Q: The target is an S-protein homolog from Sesamum.

Target sequence: MRKYEVHVVNNLPERSPSLFVHCASKDQELINSTLSVHADYNWHFTMKFGATTIFFCRFWWGSKDKSFEVFNSKISYLCDWDGEIKDGICAWSVQEDGFYFANQIQPRGLRKMYGWT

Starting antibody Fv, numbered sequentially along each chain: VH: DVQLQESGPSLVKPSQTLSLTCSVTGDSITNEFWSWIRKFPGNRLEYMGYVVSDVITYYNPSLKSRISITRDTSKNQYYLDLNSVTTEDTATYYCANDNTLYWGQGTLVTVSA VL: DIVLTQSPATLSVTPGNSVSLSCRASQSVDYLLHWYQQKSHESPRLLIKYASTLESGIPSRFSGSGSGTDFTLSINSVETEDFGMYFCQQMFQLPYTFGGGTKLEIK

Folding the sequences together gives this model.
């Protein structure tokens, strides 16, 4: 069994419009609201070996839109590395030009994964 | 351009299952929220639910356990099944994309004996 | 469920005049309100998204304003092609909901 936490952090400029985030999983709706600038929306879960856990999020900011799986089996490998005794951290930073990923909450070496549509 | 087209029977008997297909052309159905919406006689609209992956769905509580929305990415199609229909399910059914806000042309389904 | 109340139910207008259509939400939907036009036997056509953003290909005589609970669709210098049903949709809270519509007809 592996434990993970997923973070969605609003790192957009402090200006209108608001960022709206809708995240969902097989069994529940997660966030479905605005997310304040600098806010960190996060959740924790445990994944059994061989499980195919998926979390899907849609982001929209003004006329910009993007939707993708913030967690899946492939993303989990990017989160896994912080040693044998810590939760995997999957941190997404929402920025003006796109979506950045790191495996730590205070990220260094952020990696751009997607642009806005 | 992305195009959405509903297909299925136009007449269904009470207690049967209403089954519709939305065929999507011009883009893949992955990574977006694909929904069903219906318009009753008298122009009232109801959001029925969405599918965004093989396992992530939302169903309007008003439809309870009667509704199922599924997809087949290899055919680029998604489906509506509405069980145990009554005459009150008579409506025009639309498939739609919640990201782009585009709708299909709609298909009228009449439920009658 | 968030209730969207549209008024008036029917609006008769002479082409060339301007009109405003109202959509009021029972609670705040922030800016997540969309406006559609639907003519007989056609699919809904997106006009305005996110309260005020004009959809590509829609004439500039259409505009949207408002936020929170009170929203307005404005049509400057109505043309004969503009008659039909207009409805609003909120996508702030599931289940997403629609207004009852305003029928725009030519006087």
């Amino acid at each position: 069994m592996r434990k993970y936490e997923v973070h969605v952090v609003n790192n957009l400029p402090e200006r209108s419009p608001s960022l709206f985030v809708h995240c969902a999983s097989k069994d529940q709706e997660l966030i479905n609201s605005t997310l304040s600038v600098h806010a960190d929306y996060n959740w924790h879960f445990t994944m059994k070996f061989g499980a195919t856990t998926i979390f899907f999020c849609r982001f929209w900011w003004g006329s910009k839109d993007k939707s993708f799986e913030v967690f899946n089996s492939k993303i989990s490998y990017l989160c896994d590395w912080d040693g044998e005794i810590k939760d995997g951290i999957c941190a997404w930073s929402v920025q003006e030009d796109g979506f950045y990923f790191a495996n730590q909450i205070q990220p260094r070496g952020l990696r751009k994964m997607y642009g806005w549509t | 351009d992305v195009q959405l087209q509903e297909s299925g029977p136009s007449l269904v008997k009470p207690s049967q299952t209403l089954s519709l297909t939305c065929s999507v052309t011009g883009d893949s159905i992955t990574n977006e929220f694909w929904s069903w919406i219906r318009k009753f006689p008298g122009n009232r609209l109801e959001y029925m639910g969405y599918v965004v992956s093989d396992v992530i769905t939302y169903y309007n509580p008003s439809l309870k356990s009667r509704i199922s929305i599924t997809r087949d990415t290899s055919k680029n199609q998604y489906y509506l099944d509405l069980n145990s229909v009554t005459t009150e399910d008579t409506a025009t059914y639309y498939c739609a994309n919640d990201n782009t806000l585009y709708w299909g042309q709609g298909t009228l389904v009449t439920v009658s004996a | 469920d968030i209730v969207l109340t549209q008024s008036p139910a029917t609006l008769s207008v002479t082409p060339g005049n301007s009109v405003s259509l109202s959509c009021r939400a029972s609670q705040s939907v922030d800016y997540l309100l969309h406006w559609y036009q639907q003519k007989s036997h056609e699919s809904p056509r997106l006009l305005i998204k996110y309260a005020s953003t004009l959809e590509s290909g829609i004439p500039s005589r259409f505009s949207g304003s408002g936020s929170g609970t009170d929203f307005t669709l404005s049509i400057n210098s109505v043309e004969t092609e503009d008659f039909g049903m207009y409805f609003c949709q909120q996508m702030f809270q599931l289940p997403y909901t629609f207004g009852g519509g305003t029928k725009l007809e030519i006087k």

A: All structures and effects on binding here are a prediction model's presumably reasonable guesses, not measurements.

Q: In the first round, is the target predicted to be bound less tightly after heavy F33M and light L32H?

A: Yes, far less tightly. Heavy F33 in CDR-H1 lies against target H22, F56 and R58, and light L32 in CDR-L1 against target F20 and W60. The variant has no reliable pose. Losing a flat ring and making a hydrophobic site polar could both hurt on this aromatic surface, but the effects can't be separated.

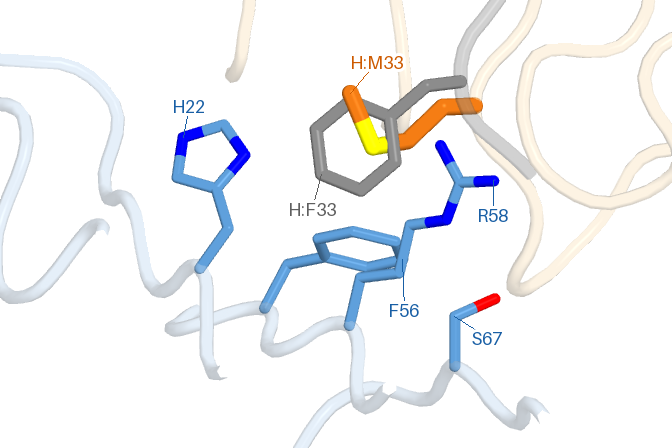
Heavy F33M near target H22, F56, R58 and S67, with the old side chain gray, the new one orange and target residues blue. These views use one predicted model apiece and draw its polar contacts as dashes; a bond that most other predictions lack is treated as absent in the text.

Q: Should I expect light D30E to boost binding?

A: No, expect little change. Light D30 in CDR-L1 only grazes target F20 and T34. The longer glutamate hydrogen-bonds to T34, perhaps gaining little over bonding to water. The starting sequence remains the working design.

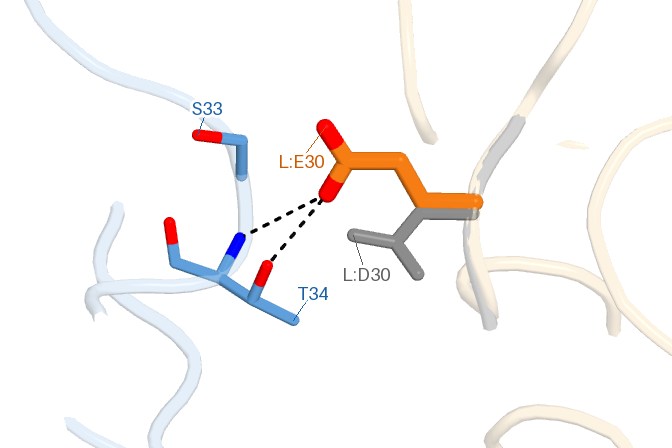
Light D30E near target S33 and T34, with the old binder laid onto the new pose.

Q: Should heavy N99D be considered a downgrade?

A: Yes, a large predicted downgrade. Heavy N99 in CDR-H3 rests against target R58 and hydrogen-bonds to target D65 and S67. With aspartate, no convincing complex emerges. Its side chain cannot donate hydrogen bonds, and its charge probably repels D65.

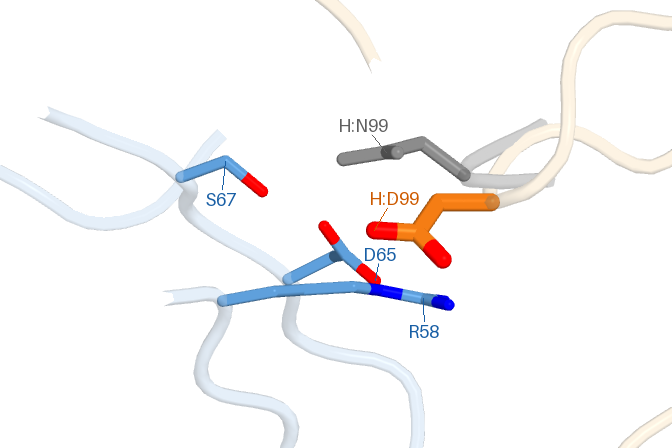
Heavy N99D laid onto the earlier pose, near target R58, D65 and S67.

Q: Does heavy N31Y with light L32R and Y50S count as a gain-of-binding variant?

A: No, it loses much of its predicted binding and can't be placed reliably. Heavy N31 originally touches target F56, light L32 covers target F20 and W60, and light Y50 in CDR-L2 meets W60 and hydrogen-bonds to target R58. Added charge and a lost ring beside W60 are plausible causes, though no swap is isolated.

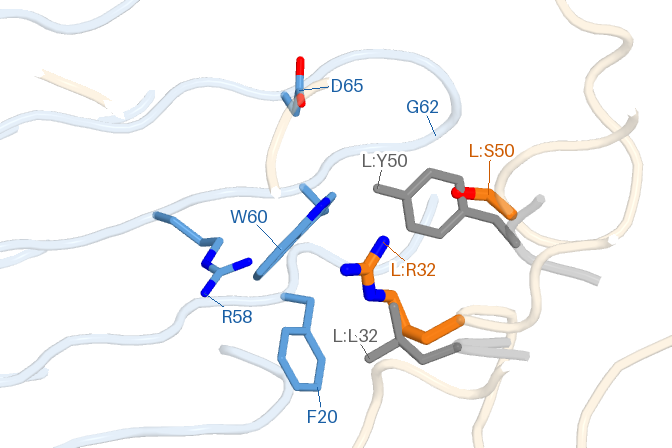
Light L32R and Y50S near target F20, R58, W60, G62 and D65.

Q: Is binding worse or better with heavy Y50K, V55W and N99Q?

A: Far worse, as modelled. In CDR-H2, heavy Y50 touches target H22 and hydrogen-bonds to target E29, while heavy V55 meets target K26. The swaps add charge and bulk there and lengthen the amide that bonds to target D65 and S67. The resulting pose is too uncertain to show which matters.

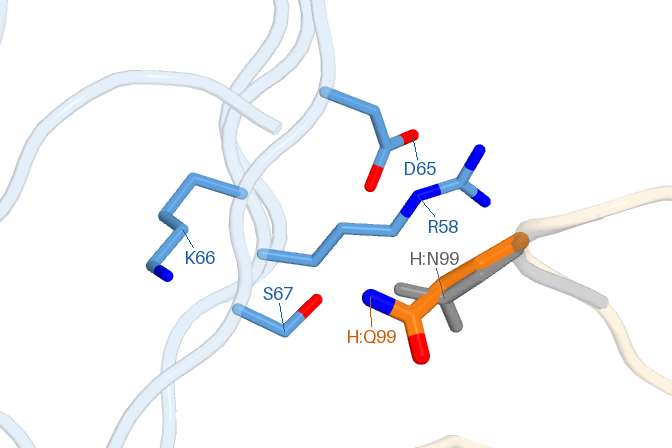
Heavy N99Q laid onto the earlier pose, near target R58, D65, K66 and S67.

Q: Is heavy N99E with light L32I an improvement over the working design?

A: No, it's predicted to be a long step backward, with no dependable pose. Glutamate would again put an acid near target D65, and isoleucine's different branching may fit target F20 and W60 less well. The N99D result makes the acid a suspect without clearing the isoleucine.

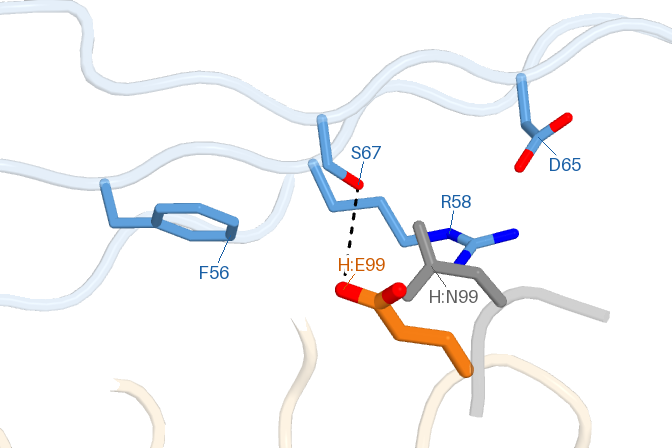
Heavy N99E near target F56, R58, D65 and S67.

Q: Will the target be bound less tightly after heavy D98N?

A: Yes, less tightly in the prediction. This CDR-H3 position keeps its backbone hydrogen bond to target R58, but neutralizing it probably weakens the attraction to that arginine. Light Y50 also loses its bond to R58, and heavy N31 and light L94 lose packing. New contacts from light D30 and Y31 around target S18 and G62 apparently don't compensate.

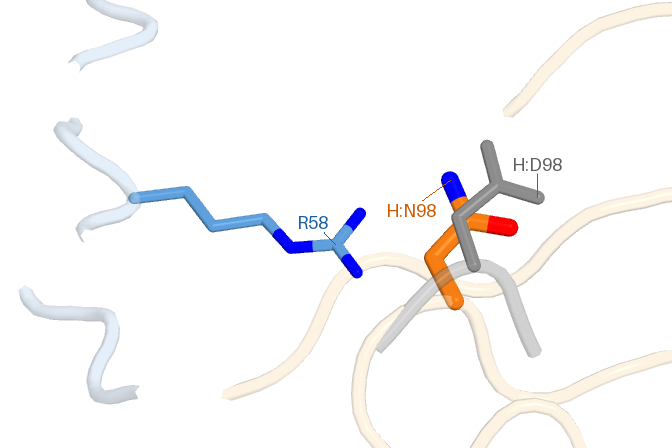
Heavy D98N beside target R58.

Q: Should I expect heavy F33Y to boost binding?

A: Yes, a boost is predicted, and it enters the working design. The ring stays against target F56 and R58 but leaves target H22, while heavy Y50 loses its hold on target H22 and E29. Heavy N31 trades target F56 for a backbone hydrogen bond to target S67, and light Y31 gains contact with target G62 and a bond to the backbone of target W60. The added hydroxyl shows no bond to the target, so the benefit may come from this resettling.

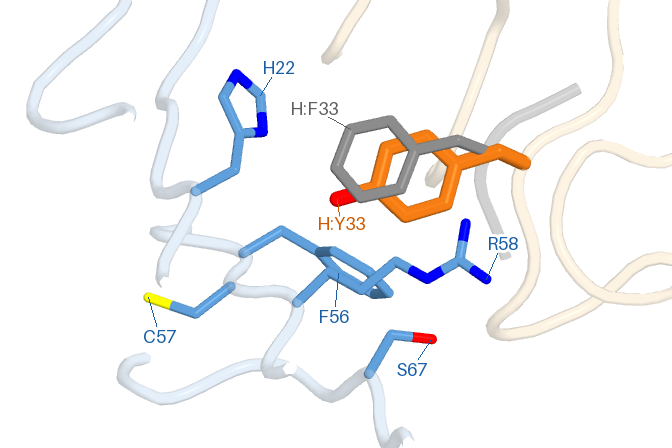
Heavy F33Y near target H22, F56, C57, R58 and S67.

Q: Would light Y31L with L32R be a downgrade?

A: Yes, a severe one is expected, and the complex becomes uncertain. Light Y31 hydrogen-bonds to the target backbone at W60 and G62, which a leucine side chain cannot do. Arginine again brings charge to the site facing target F20 and W60. Either could be responsible.

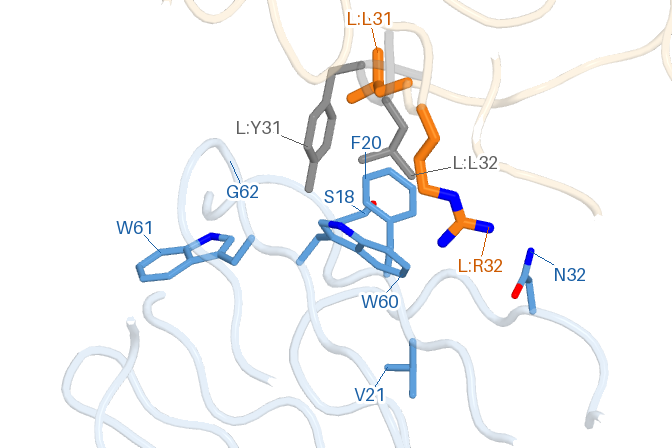
Light Y31L and L32R near target S18, F20, V21, N32, W60, W61 and G62.

Q: Should heavy S53L be considered a gain-of-binding variant?

A: No, it's about neutral for predicted binding and isn't kept. Heavy S53 in CDR-H2 just brushes target I54 and E69, whereas leucine settles against target F56 and E69. Heavy N31 and light Y31 also gain packing, but light F92 loses a backbone hydrogen bond to target N32, so the changes may cancel.

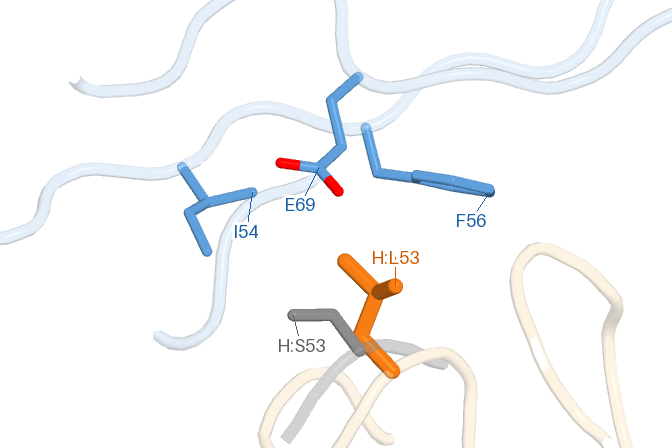
Heavy S53L near target I54, F56 and E69.

Q: Is binding worse or better with heavy V52M and light F92M?

A: Much worse, by prediction. Heavy V52 sits against target F56, while light F92 in CDR-L3 meets target F20 and makes the backbone bond to target N32. Flexible methionines may fit these aromatic residues less snugly, but there is no trustworthy pose to confirm that.

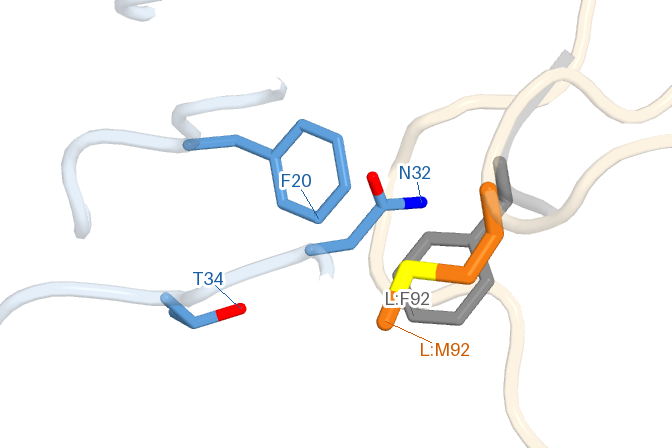
Light F92M near target F20, N32 and T34.

Q: Is heavy S53T with light Y50I an improvement?

A: No, it's modelled as on par, so neither is kept. Heavy T53, like serine, only skims the target. Light I50 keeps target W60 and exchanges target S63 for F20, suggesting that another hydrophobic side chain can serve here. Heavy Y33 and N99 gain hydrogen bonds, while light Y31 and F92 lose contacts.

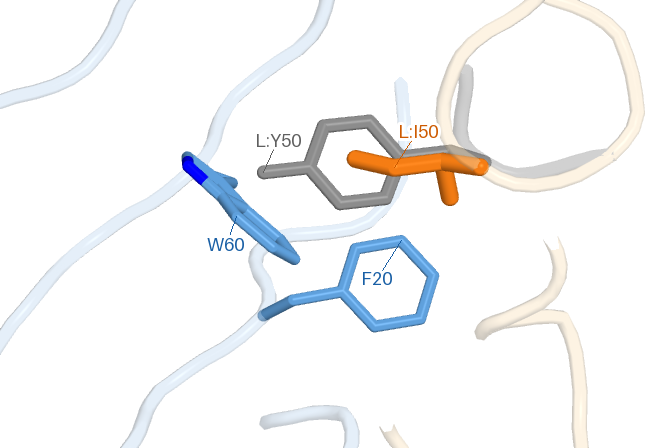
Light Y50I near target F20 and W60, with the old binder laid onto the new pose.

Q: Will the target be bound less tightly after heavy S53L, heavy V55D and light F92R?

A: No, more tightly according to the prediction, and all three join the working design. Heavy L53 now lies against target I54, F56 and E69. Heavy D55 meets target K26 more fully than valine does, plausibly helped by their opposite charges. Light R92 keeps target F20 but loses the bond to target N32, and light Y50 gains one to target D65. Since S53L alone is neutral, the gain seems to need at least one of its companions.

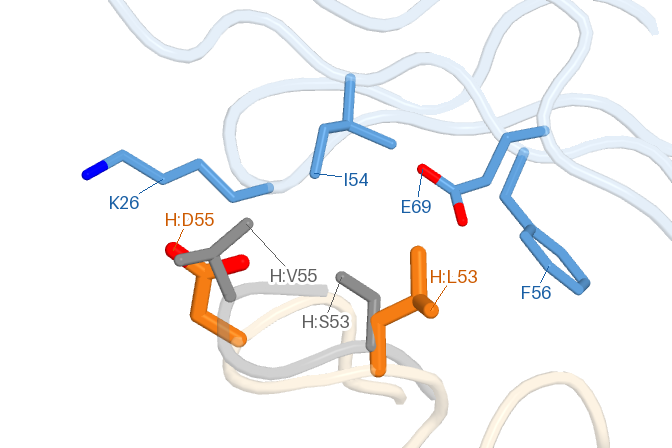
Heavy S53L and V55D near target K26, I54, F56 and E69.

Q: Should I expect heavy N31D with L53S to boost binding?

A: No, expect a steep decline. Heavy N31 lightly touches target F56, S67 and E69. Aspartate makes a backbone hydrogen bond to S67 but puts a negative charge close to E69, and serine gives up leucine's packing in the same area. Repulsion and lost packing probably both contribute.

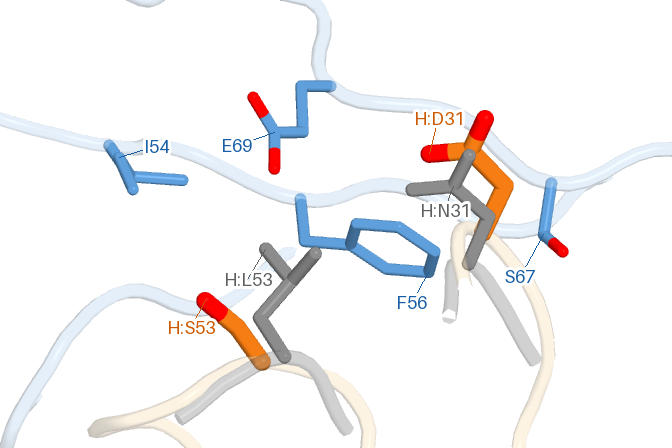
Heavy N31D and L53S near target I54, F56, S67 and E69.

Q: Should heavy S28F with light M91I be considered a downgrade?

A: No, a predicted upgrade, and both are carried forward. Light M91 in CDR-L3 scarcely reaches target R58, whereas isoleucine rests against target W60. Heavy position 28 in CDR-H1 has no lasting target contact before or after, and heavy N99 and light Y31 lose some packing. The new hydrophobic contact is the likelier explanation, but neither swap appears alone.

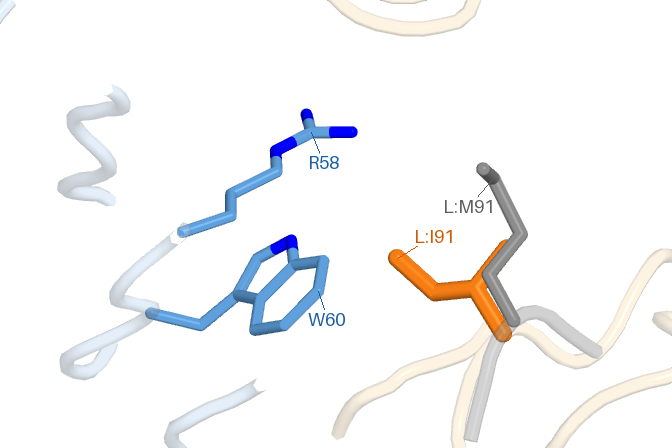
Light M91I near target R58 and W60.

Q: Do heavy N31Q, heavy Y50T and light Y31Q make a gain-of-binding variant?

A: No, predicted binding falls sharply, leaving no credible pose. Light Y31 lies against target P17, F20, W61 and G62 and hydrogen-bonds to the target backbone at S18, W60 and G62, so it has much to lose. Heavy N31 also engages target F56 and S67, and heavy Y50 brushes target H22, so the cause may be shared.

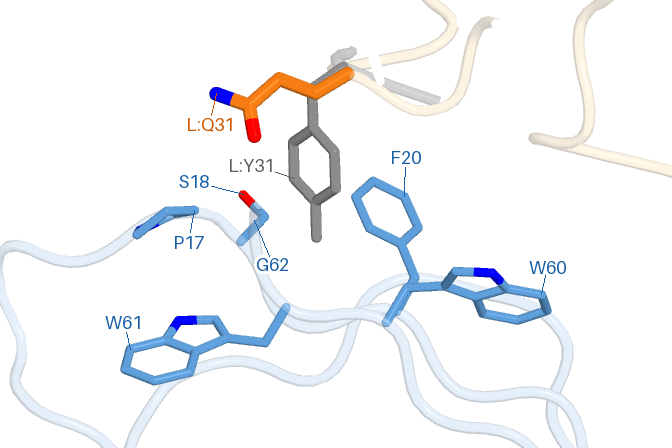
Light Y31Q laid onto the earlier pose, near target P17, S18, F20, W60, W61 and G62.

Q: Is binding worse or better with light Y31Q and L94G?

A: Worse, as computed. Light Q31 only grazes target S18 and T34, and light G94 drops leucine's faint contact with target H22 and N32. The pose shifts: heavy Y33 gains target H22 and A24, but heavy D55 leaves target K26, and heavy D98 and N99 lose their bonds to target R58 and S67. The tyrosine looks like an anchor, although glycine may also loosen CDR-L3.

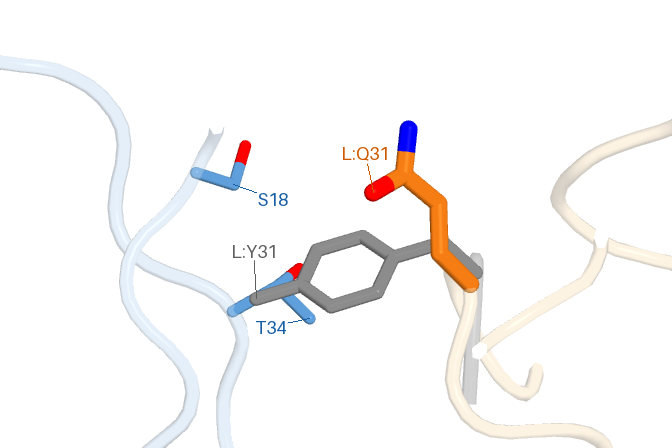
Light Y31Q near target S18 and T34, with the old binder laid onto the new pose.

Q: Is heavy N99H an improvement over the working design?

A: No, it's a large step backward in predicted binding. Histidine trades the hydrogen bond to target S67 for bonds to target D65 and T117, while heavy I56, heavy Y58 and light R92 gain contacts. The S67 bond may matter, but the contacts don't explain so large a drop.

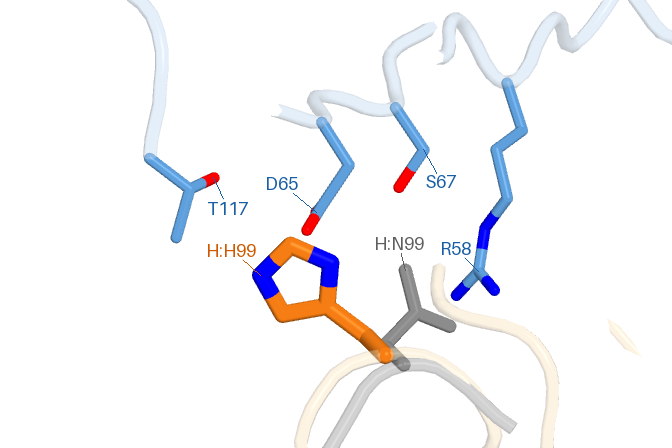
Heavy N99H near target R58, D65, S67 and T117.

Q: Which design comes out best overall?

A: The one carrying heavy S28F, F33Y, S53L and V55D with light M91I and F92R. It is predicted to bind far better than the start, through a confidently modelled interface.

Final design: VH: DVQLQESGPSLVKPSQTLSLTCSVTGDFITNEYWSWIRKFPGNRLEYMGYVVLDDITYYNPSLKSRISITRDTSKNQYYLDLNSVTTEDTATYYCANDNTLYWGQGTLVTVSA VL: DIVLTQSPATLSVTPGNSVSLSCRASQSVDYLLHWYQQKSHESPRLLIKYASTLESGIPSRFSGSGSGTDFTLSINSVETEDFGMYFCQQIRQLPYTFGGGTKLEIK

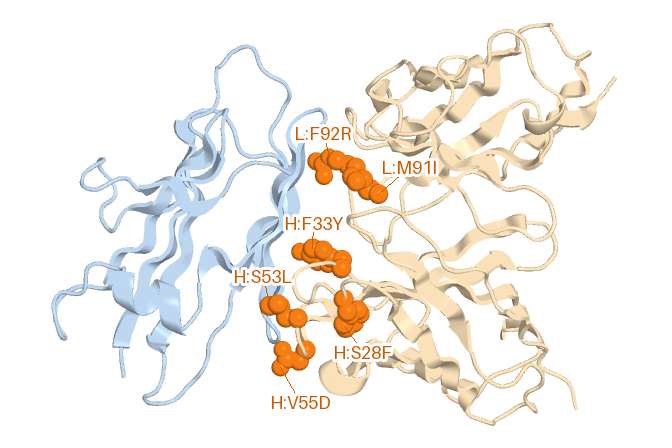
The final complex, with the target pale blue, the binder pale orange and side chains that differ from the start as orange spheres.

Q: What does this target want from a binder?

A: The predictions favor covering two aromatic patches. Around target F56, they favor tyrosine over phenylalanine at heavy 33, where the ring also meets target R58, supported by hydrophobic heavy V52 and L53. Around target F20 and W60, they favor nonpolar packing from light L32, Y50 and I91, with light R92 alongside F20. Isoleucine seems tolerable at light 50. Light 31 appears to want tyrosine, which both packs and hydrogen-bonds to the target backbone.

Among the polar positions, the predictions favor aspartate at heavy 98 near target R58 and, less certainly, at heavy 55 near target K26. They favor small, neutral asparagine at heavy 99 and probably heavy 31, both beside target S67.

They disfavor acids near target D65 or E69, and every replacement tried at heavy 99, with aspartate and histidine each harmful alone. Variants that replace light Y31, light L32 or heavy V52 also lose predicted binding, though always in company with other swaps.